# A helical minibinder against a bacterial COQ10 START domain protein

The starting design is a 63-residue minibinder whose three helices sit against a bacterial target, the coenzyme Q-binding protein COQ10 START domain-containing protein. Every structure and outcome described here is a prediction, and none rests on measurement.

Target sequence: MVDHTLHYTMQLPLPRQEVFSLFSDAANLERLTPPELKFCILTPLPIAMKAGAEIEYRLQLFGVSFRWKTCITVWNPPHLFVDEQLEGPYQTWIHRHSFRDGAAGSTIIEDEVLYRLPAAPMGELAYPLVRAQLERIFKYRQERVRALLLGQDGKEKGG

Starting binder sequence: GFQEAFRQAKGATKRIARRMERDGGSEQAIRLAHILAMLLADNKDAGDEDEMKQLLAILRMME

The predicted pose of the binder on its target:
């Protein structure tokens, strides 16, 4: 099995508690994924976000329904949370979200992912494509986090 | 070209999924199909033909 890792950072001109609160509402998680993945939360909302919380999703792709379930394994607001895949496309998916103070009352978010592809060694043939997709997914996520926290104050959307 | 490779990849994805529903495919095969379906969705608008051919080759190995 091959361990793959991702590490992304972004900075927001808002205090940690405000930034972390975006993630305290599970409904926002759908808004952070690219729409072409057809990602839909199945667990009834609202979800009490805490260690042990489980969130189930469905992806509807090309007429096929796929299930994905995660567990929040660490919930330490406003500093840190970890989610881990229980059922889903990866063999392993562990995502650590860290929130620390930056300059001038800002927040630095770090995303650290450890993942393994399924069906080794055959699944590793997909690694270059998966890596590229995850880069696009996290870029989209960062854009959406910024828009949800800041974009209504100064961003133009047209119409 | 890209559009033909995409069409073939979409068809292969659906055939694999129907087989798994019918026969109860292995957990590892279902997970890989899920990965490949996500990759296909990501590449529909601006995908590289070579990347789509790589994806199609993997899908065909599963068929």
């Amino acid at each position: 099995m091959v361990d793959h890792t991702l590490h992304y950072t972004m900075q927001l001109p808002l205090p940690r508690q405000e930034v972390f609160s975006l993630f305290s509402d599970a409904a926002n998680l759908e808004r952070l994924t690219p729409p072409e993945l057809k990602f839909c939360i199945l667990t009834p909302l609202p979800i009490a976000m805490k260690a042990g919380a489980e969130i189930e999703y469905r992806l509807q792709l090309f007429g096929v329904s796929f299930r994905w379930k995660t567990c929040i394994t660490v919930w330490n607001p406003p500093h840190l949370f970890v989610d881990e895949q229980l059922e889903g496309p990866y063999q392993t998916w562990i995502h650590r979200h860290s929130f620390r103070d930056g300059a001038a009352g800002s927040t630095i978010i770090e995303d650290e992912v450890l993942y393994r592809l399924p069906a080794a060694p055959m699944g590793e043939l997909a690694y270059p494509l998966v890596r590229a997709q995850l880069e696009r997914i996290f870029k989209y996520r960062q854009e959406r986090v910024r828009a949800l926290l800041l974009g209504q104050d100064g961003k133009e959307k047209g119409g | 070209g890209f559009q033909e490779a995409f069409r073939q990849a979409k068809g292969a994805t659906k055939r694999i999924a129907r087989r798994m529903e019918r026969d109860g495919g292995s957990e590892q095969a279902i997970r890989l199909a899920h990965i490949l379906a996500m990759l296909l969705a990501d590449n529909k608008d601006a995908g590289d033909e070579d990347e789509m051919k790589q994806l199609l080759a993997i899908l065909r190995m599963m068929e």

The binder's second helix supplies most of the interface. Its early turns meet the target loops around Pro89 and Pro118, and its later turns reach target Leu59, Trp68, Gln133 and Arg136. The first helix rests beside target Phe62, while the third lies along target Met122, Leu125 and Leu129. Each variant makes one replacement in the binder and is compared with the baseline, meaning the best design so far.

1. Would p.Arg31Asp count as an affinity-maturing change? Binder Arg31, in the second helix, lies against target Pro89 and Pro118 and hydrogen-bonds to the Tyr90 backbone. No, predicted affinity erodes sharply, and the starting design remains the baseline. The variant cannot be placed reliably on the target. Aspartate is short and negatively charged, so it probably can neither span the prolines nor donate the hydrogen bond.

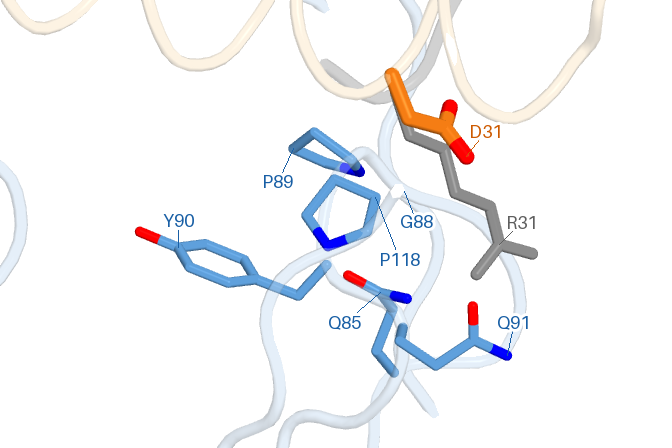
The p.Arg31Asp site, with the old side chain in gray, the new one in orange, and target Gln85, Gly88, Pro89, Tyr90, Gln91 and Pro118 in blue. These views use one predicted model apiece and draw its polar contacts as dashes; the text follows the consensus of the predictions, so the two can differ.

2. Does p.Met62Trp reduce how well the binder holds on? Binder Met62, in the third helix, only grazes target Met122. Yes, the predicted hold is greatly reduced, so methionine stays. Tryptophan makes only faint contact with target Ala119 and Met122, which does not explain so large a loss.

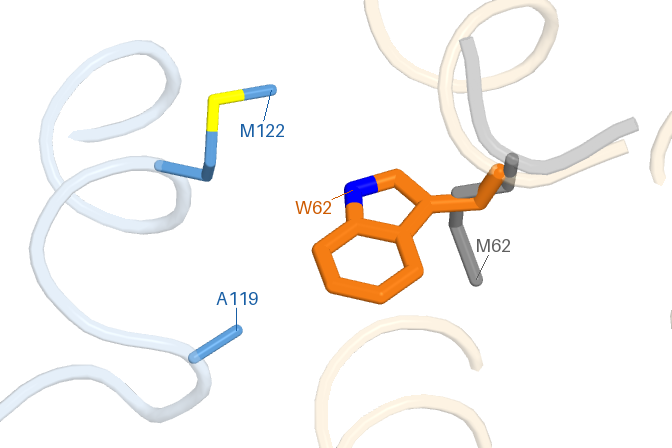
The p.Met62Trp site with target Ala119 and Met122.

3. Is p.Ala33Leu a good or bad idea for binding? Binder Ala33, in the second helix, scarcely reaches Phe66 on a target strand. A good idea: predicted affinity rises, and Leu33 enters the baseline. Leucine settles against that aromatic ring, and elsewhere binder Glu51 gains a salt bridge to target Arg136. The longer side chain probably covers hydrophobic surface that alanine leaves open.

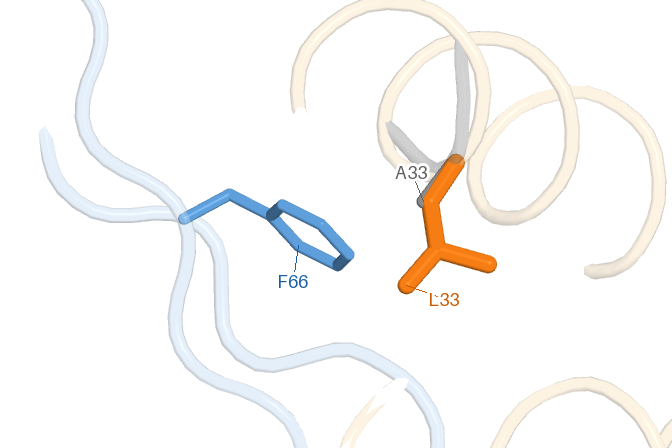
The p.Ala33Leu site with target Phe66.

4. Would p.Lys14Gln mature affinity? Binder Lys14, in the first helix, leans on target Phe62. No, predicted affinity stays flat, and lysine is retained. Glutamine hydrogen-bonds to the backbone of the same phenylalanine, apparently trading one modest interaction for another.

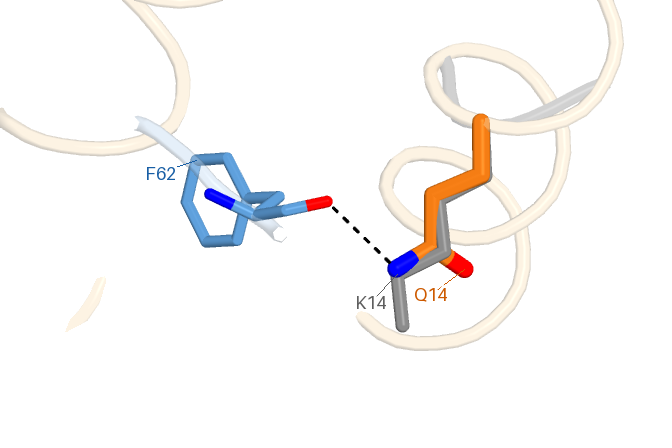
The p.Lys14Gln site with target Phe62.

5. Does p.Leu33Phe loosen the binder's grip? Binder Leu33 rests against target Phe66. No, the modelled grip is essentially unaffected, so leucine stays. Phenylalanine meets the same partner, while binder Lys14 loses touch with target Phe62. Either large hydrophobic side chain seems able to bridge the gap, with no added reward for a ring.

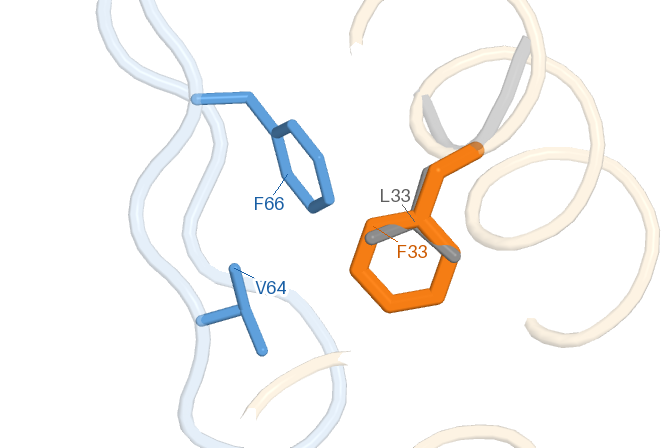
The p.Leu33Phe site with target Val64 and Phe66.

6. What about p.Leu55Ile: good or bad for binding? Binder Leu55, in the third helix, just brushes target Leu129. Neither, really; predicted binding holds steady and the baseline stands. Isoleucine makes equally light contact. The salt bridge from binder Glu51 to target Arg136 disappears, which suggests that this pairing contributes little.

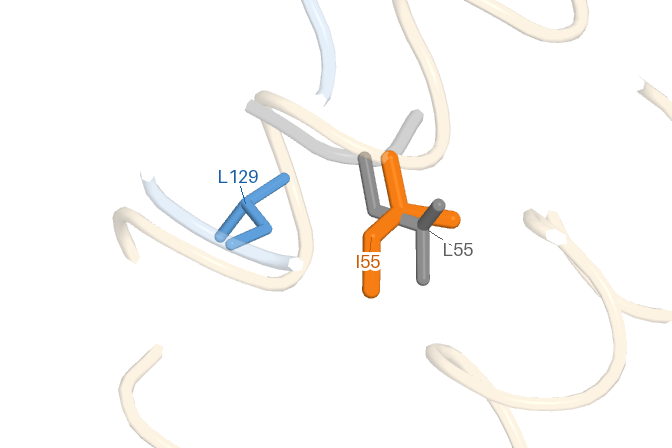
The p.Leu55Ile site with target Leu129.

7. Could p.Gln54His be called affinity-maturing? Binder Gln54, also in the third helix, lies against target Leu129. No, computed affinity is about level, and glutamine remains. Histidine keeps that contact and adds a hydrogen bond to the backbone of target Leu125. The new bond may only repay the cost of taking polar groups away from water.

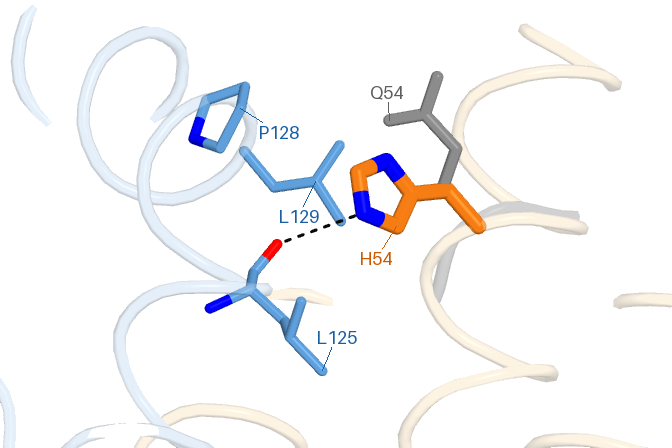
The p.Gln54His site with target Leu125, Pro128 and Leu129.

8. Does p.Ile35Phe weaken the hold on the target? Binder Ile35, midway along the second helix, nestles among target Pro89, Tyr90 and Pro118. Yes, the predicted hold is far weaker, and isoleucine stays. The ring keeps both prolines and reaches target Leu117, Ala126 and Val130, but leaves Tyr90. Binder Met38 and Ile58 gain contacts, yet binder Gln28 loses its hydrogen bonds to target Gln91 and Ala119. The added bulk probably pries the start of the helix away.

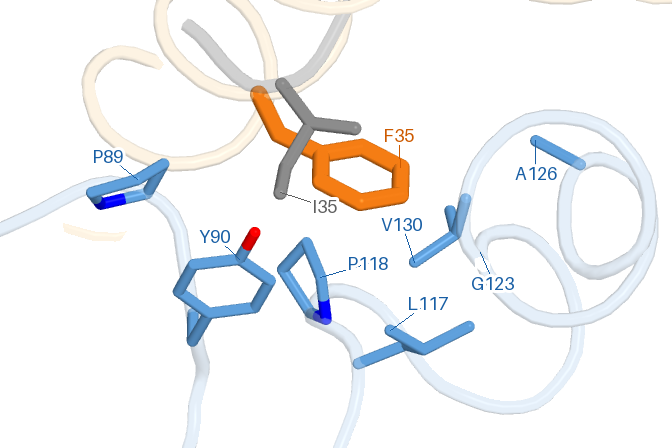
The p.Ile35Phe site with target Pro89, Tyr90, Leu117, Pro118, Gly123, Ala126 and Val130.

9. Is p.Ala37Leu a good move or a bad one? Binder Ala37, in the second helix, touches target Leu61 and Phe66. Neither; expected binding is much the same, and alanine is kept. Leucine contacts target Leu61, Phe62 and Val64, while binder Lys14, His34 and Met61 give up contacts elsewhere. The gains and losses plausibly cancel.

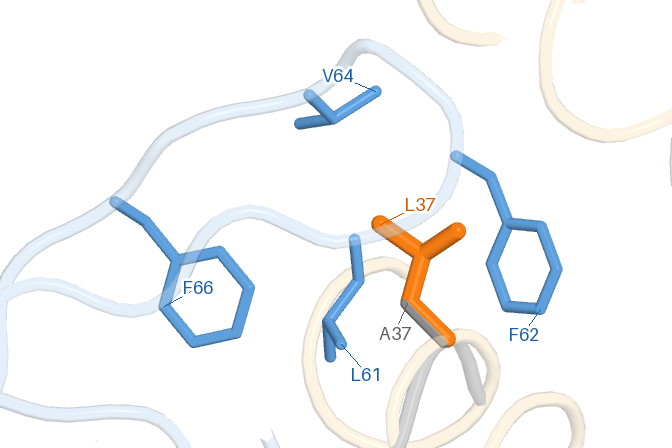
The p.Ala37Leu site with target Leu61, Phe62, Val64 and Phe66.

10. Would p.Leu39Ile improve affinity? Binder Leu39, in the second helix, meets Leu129, Val130 and Gln133 on a target helix. No, predicted affinity stays flat, leaving the baseline as it is. Isoleucine keeps the same partners, and binder Leu55 closes on target Leu129. This patch appears to accept either branched hydrophobic shape.

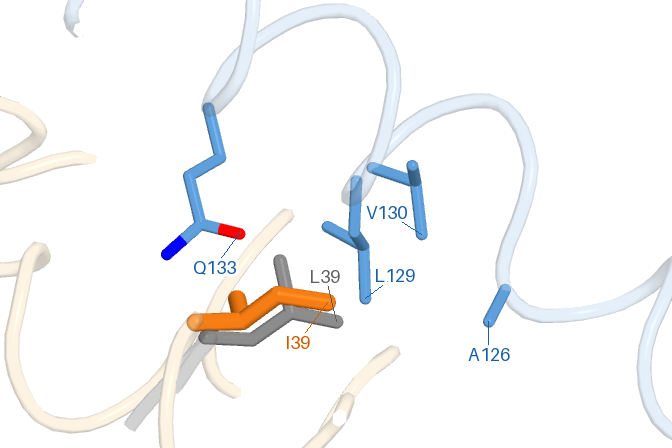
The p.Leu39Ile site with target Ala126, Leu129, Val130 and Gln133.

11. Does p.Lys10Tyr reduce the binder's hold? Binder Lys10, in the first helix, lies alongside target Phe62. Yes, the predicted hold falls steeply, so lysine remains. No dependable bound arrangement emerges, and contacts therefore cannot explain the loss. One possibility is that a rigid ring crowds a loop that flexible lysine can bend around.

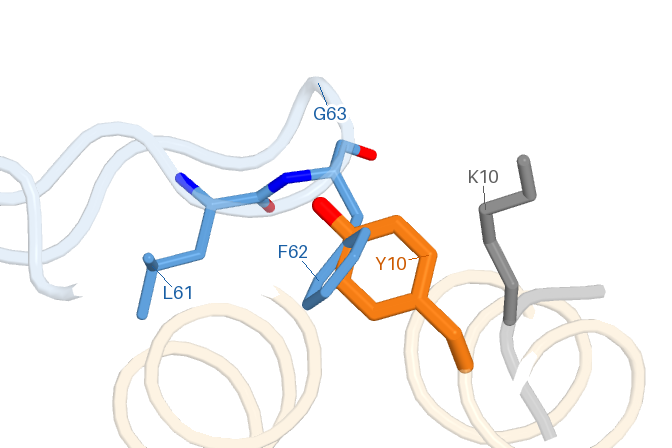
The p.Lys10Tyr variant laid onto the baseline's pose, with target Leu61, Phe62 and Gly63.

12. And p.Arg31Lys, good idea or bad? Binder Arg31 still spans target Pro89 and Pro118 and bonds to the Tyr90 backbone. Neither; modelled binding holds steady, and arginine stays. Lysine preserves these interactions and adds a hydrogen bond to the backbone of target Gly88. Set beside the aspartate result, this suggests that the loop needs a long, positively charged donor.

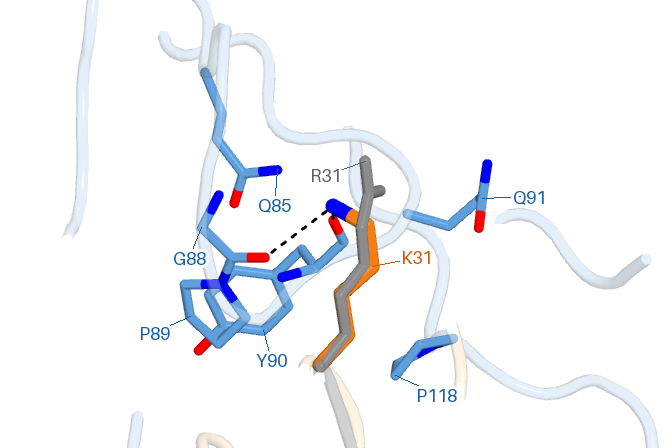
The p.Arg31Lys site with target Gln85, Gly88, Pro89, Tyr90, Gln91 and Pro118.

13. Would p.Ile35Arg qualify as affinity maturation? Binder Ile35 occupies the space between target Pro89, Tyr90 and Pro118. No, predicted affinity erodes severely, and the replacement is dropped. The variant has no trustworthy position on the target. Burying a charge here is probably costly, and since phenylalanine also fares badly, size seems to matter too.

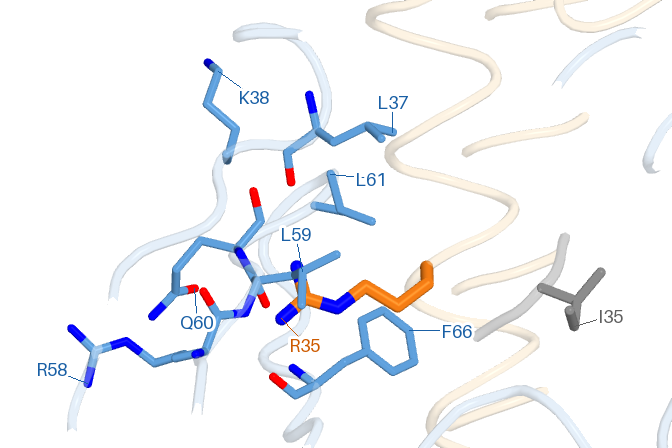
The p.Ile35Arg variant laid onto the baseline's pose, with target Leu37, Lys38, Arg58, Leu59, Gln60, Leu61 and Phe66.

14. Does p.Leu40Lys make the binder hold less well? Binder Leu40, in the second helix, presses against target Phe62. Yes, the computed hold is much poorer, and leucine is kept. The binder shifts, bringing lysine against target Glu36. Binder Lys14 leaves target Phe62, and binder Gln28 and Arg31 lose hydrogen bonds to target Gln91 and Tyr90, respectively. The leucine likely helps keep the whole helix in register.

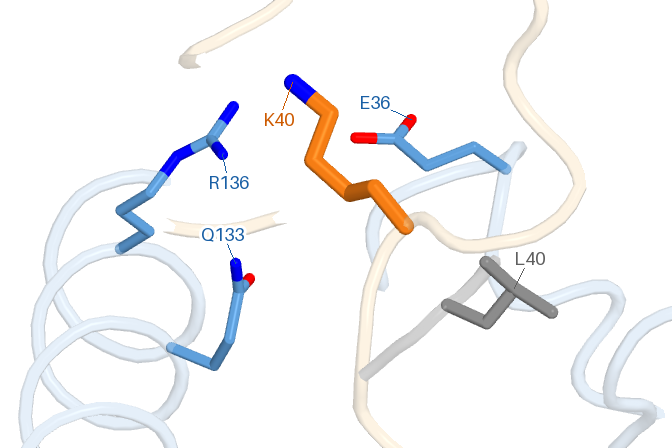
The p.Leu40Lys site, with the baseline binder laid onto the variant's pose, and target Glu36, Gln133 and Arg136.

15. Is p.Met38His good or bad for binding? Binder Met38 reaches from the second helix into a cluster of target Leu37, Leu59, Trp68 and Pro89, and its backbone hydrogen-bonds to target Gln133. Bad; predicted binding drops a long way, so methionine stays. The modelled complex is too uncertain to assign new contacts. A shorter, polar ring is probably a poor substitute for a flexible chain in this hydrophobic recess.

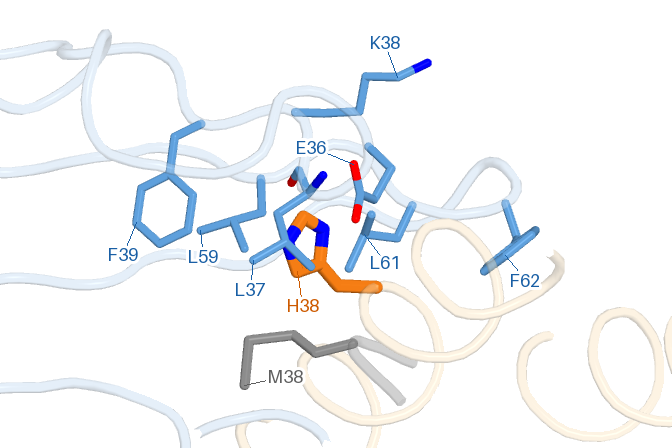
The p.Met38His variant laid onto the baseline's pose, with target Glu36, Leu37, Lys38, Phe39, Leu59, Leu61 and Phe62.

16. Would p.Leu39Pro be an affinity-maturing replacement? Binder Leu39 covers target Leu129, Val130 and Gln133. No, expected affinity erodes heavily, and the baseline stands. Of those partners, proline retains only Gln133. Binder Thr13, Ala41 and Asp42 pick up contacts, while binder Phe6, Leu32 and Met38 part from target Phe62, Met122 and Pro89, respectively. Unlike isoleucine, proline lacks a backbone amide hydrogen, so it probably distorts the helix as well as covering less surface.

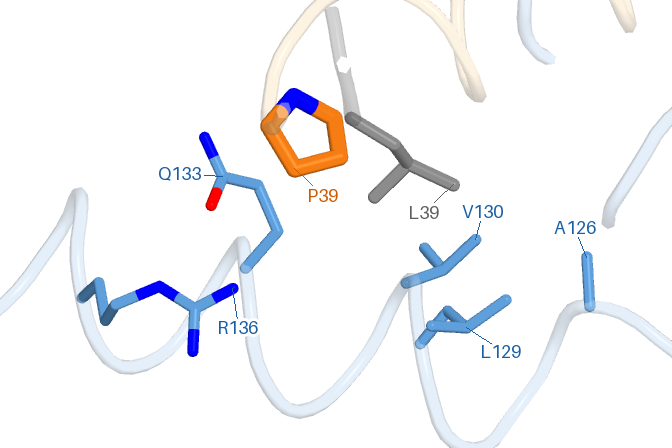
The p.Leu39Pro site with target Ala126, Leu129, Val130, Gln133 and Arg136.

17. Does p.Asn43Ile lessen the hold on the target? Binder Asn43, late in the second helix, makes only glancing contact with target Arg136. No, the predicted hold becomes firmer, and Ile43 joins the baseline. Isoleucine rests on target Leu129. Binder Lys44, Asp45 and Ala46 now touch target Phe62, Glu36 and Arg136, respectively, although binder Met61 leaves target Met122. A hydrophobic side chain here may seat this end of the helix more closely.

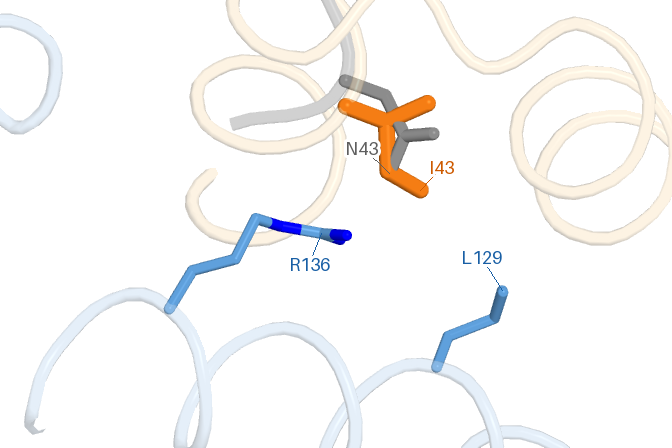
The p.Asn43Ile site with target Leu129 and Arg136.

The best design overall carries p.Ala33Leu + p.Asn43Ile. It is predicted to bind far better than the starting design, and its interface is modelled with confidence.

Final binder sequence: GFQEAFRQAKGATKRIARRMERDGGSEQAIRLLHILAMLLADIKDAGDEDEMKQLLAILRMME

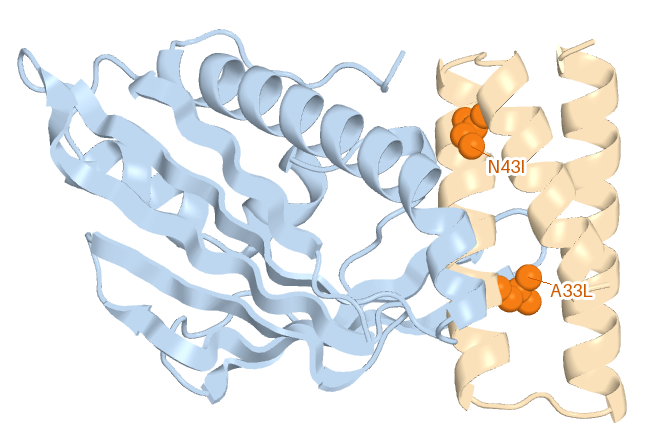
The whole final complex, with the target in pale blue, the binder in pale orange, and the side chains from p.Ala33Leu + p.Asn43Ile as orange spheres.

The predictions favor an unbroken second helix with a closely fitted hydrophobic center. On the binder, that means compact Ile35 between the target's proline-bearing loops, flexible Met38 near target Trp68, leucine or isoleucine at position 39, and Leu40 against target Phe62. Binder position 31 suits arginine or lysine, either of which can reach the target's backbone.

The predicted gains come from extending that hydrophobic surface at its edges: leucine or phenylalanine at binder position 33, facing the target strand that carries Val64 and Phe66, and isoleucine at binder position 43, facing target Leu129. Binder positions 14, 37, 54 and 55 accept the replacements tried without benefit, even when a hydrogen bond is added.

The predictions argue against charged or polar side chains in the hydrophobic center, aspartate at binder position 31, proline within the second helix, and the bulky aromatic rings tried at binder positions 10, 35 and 62.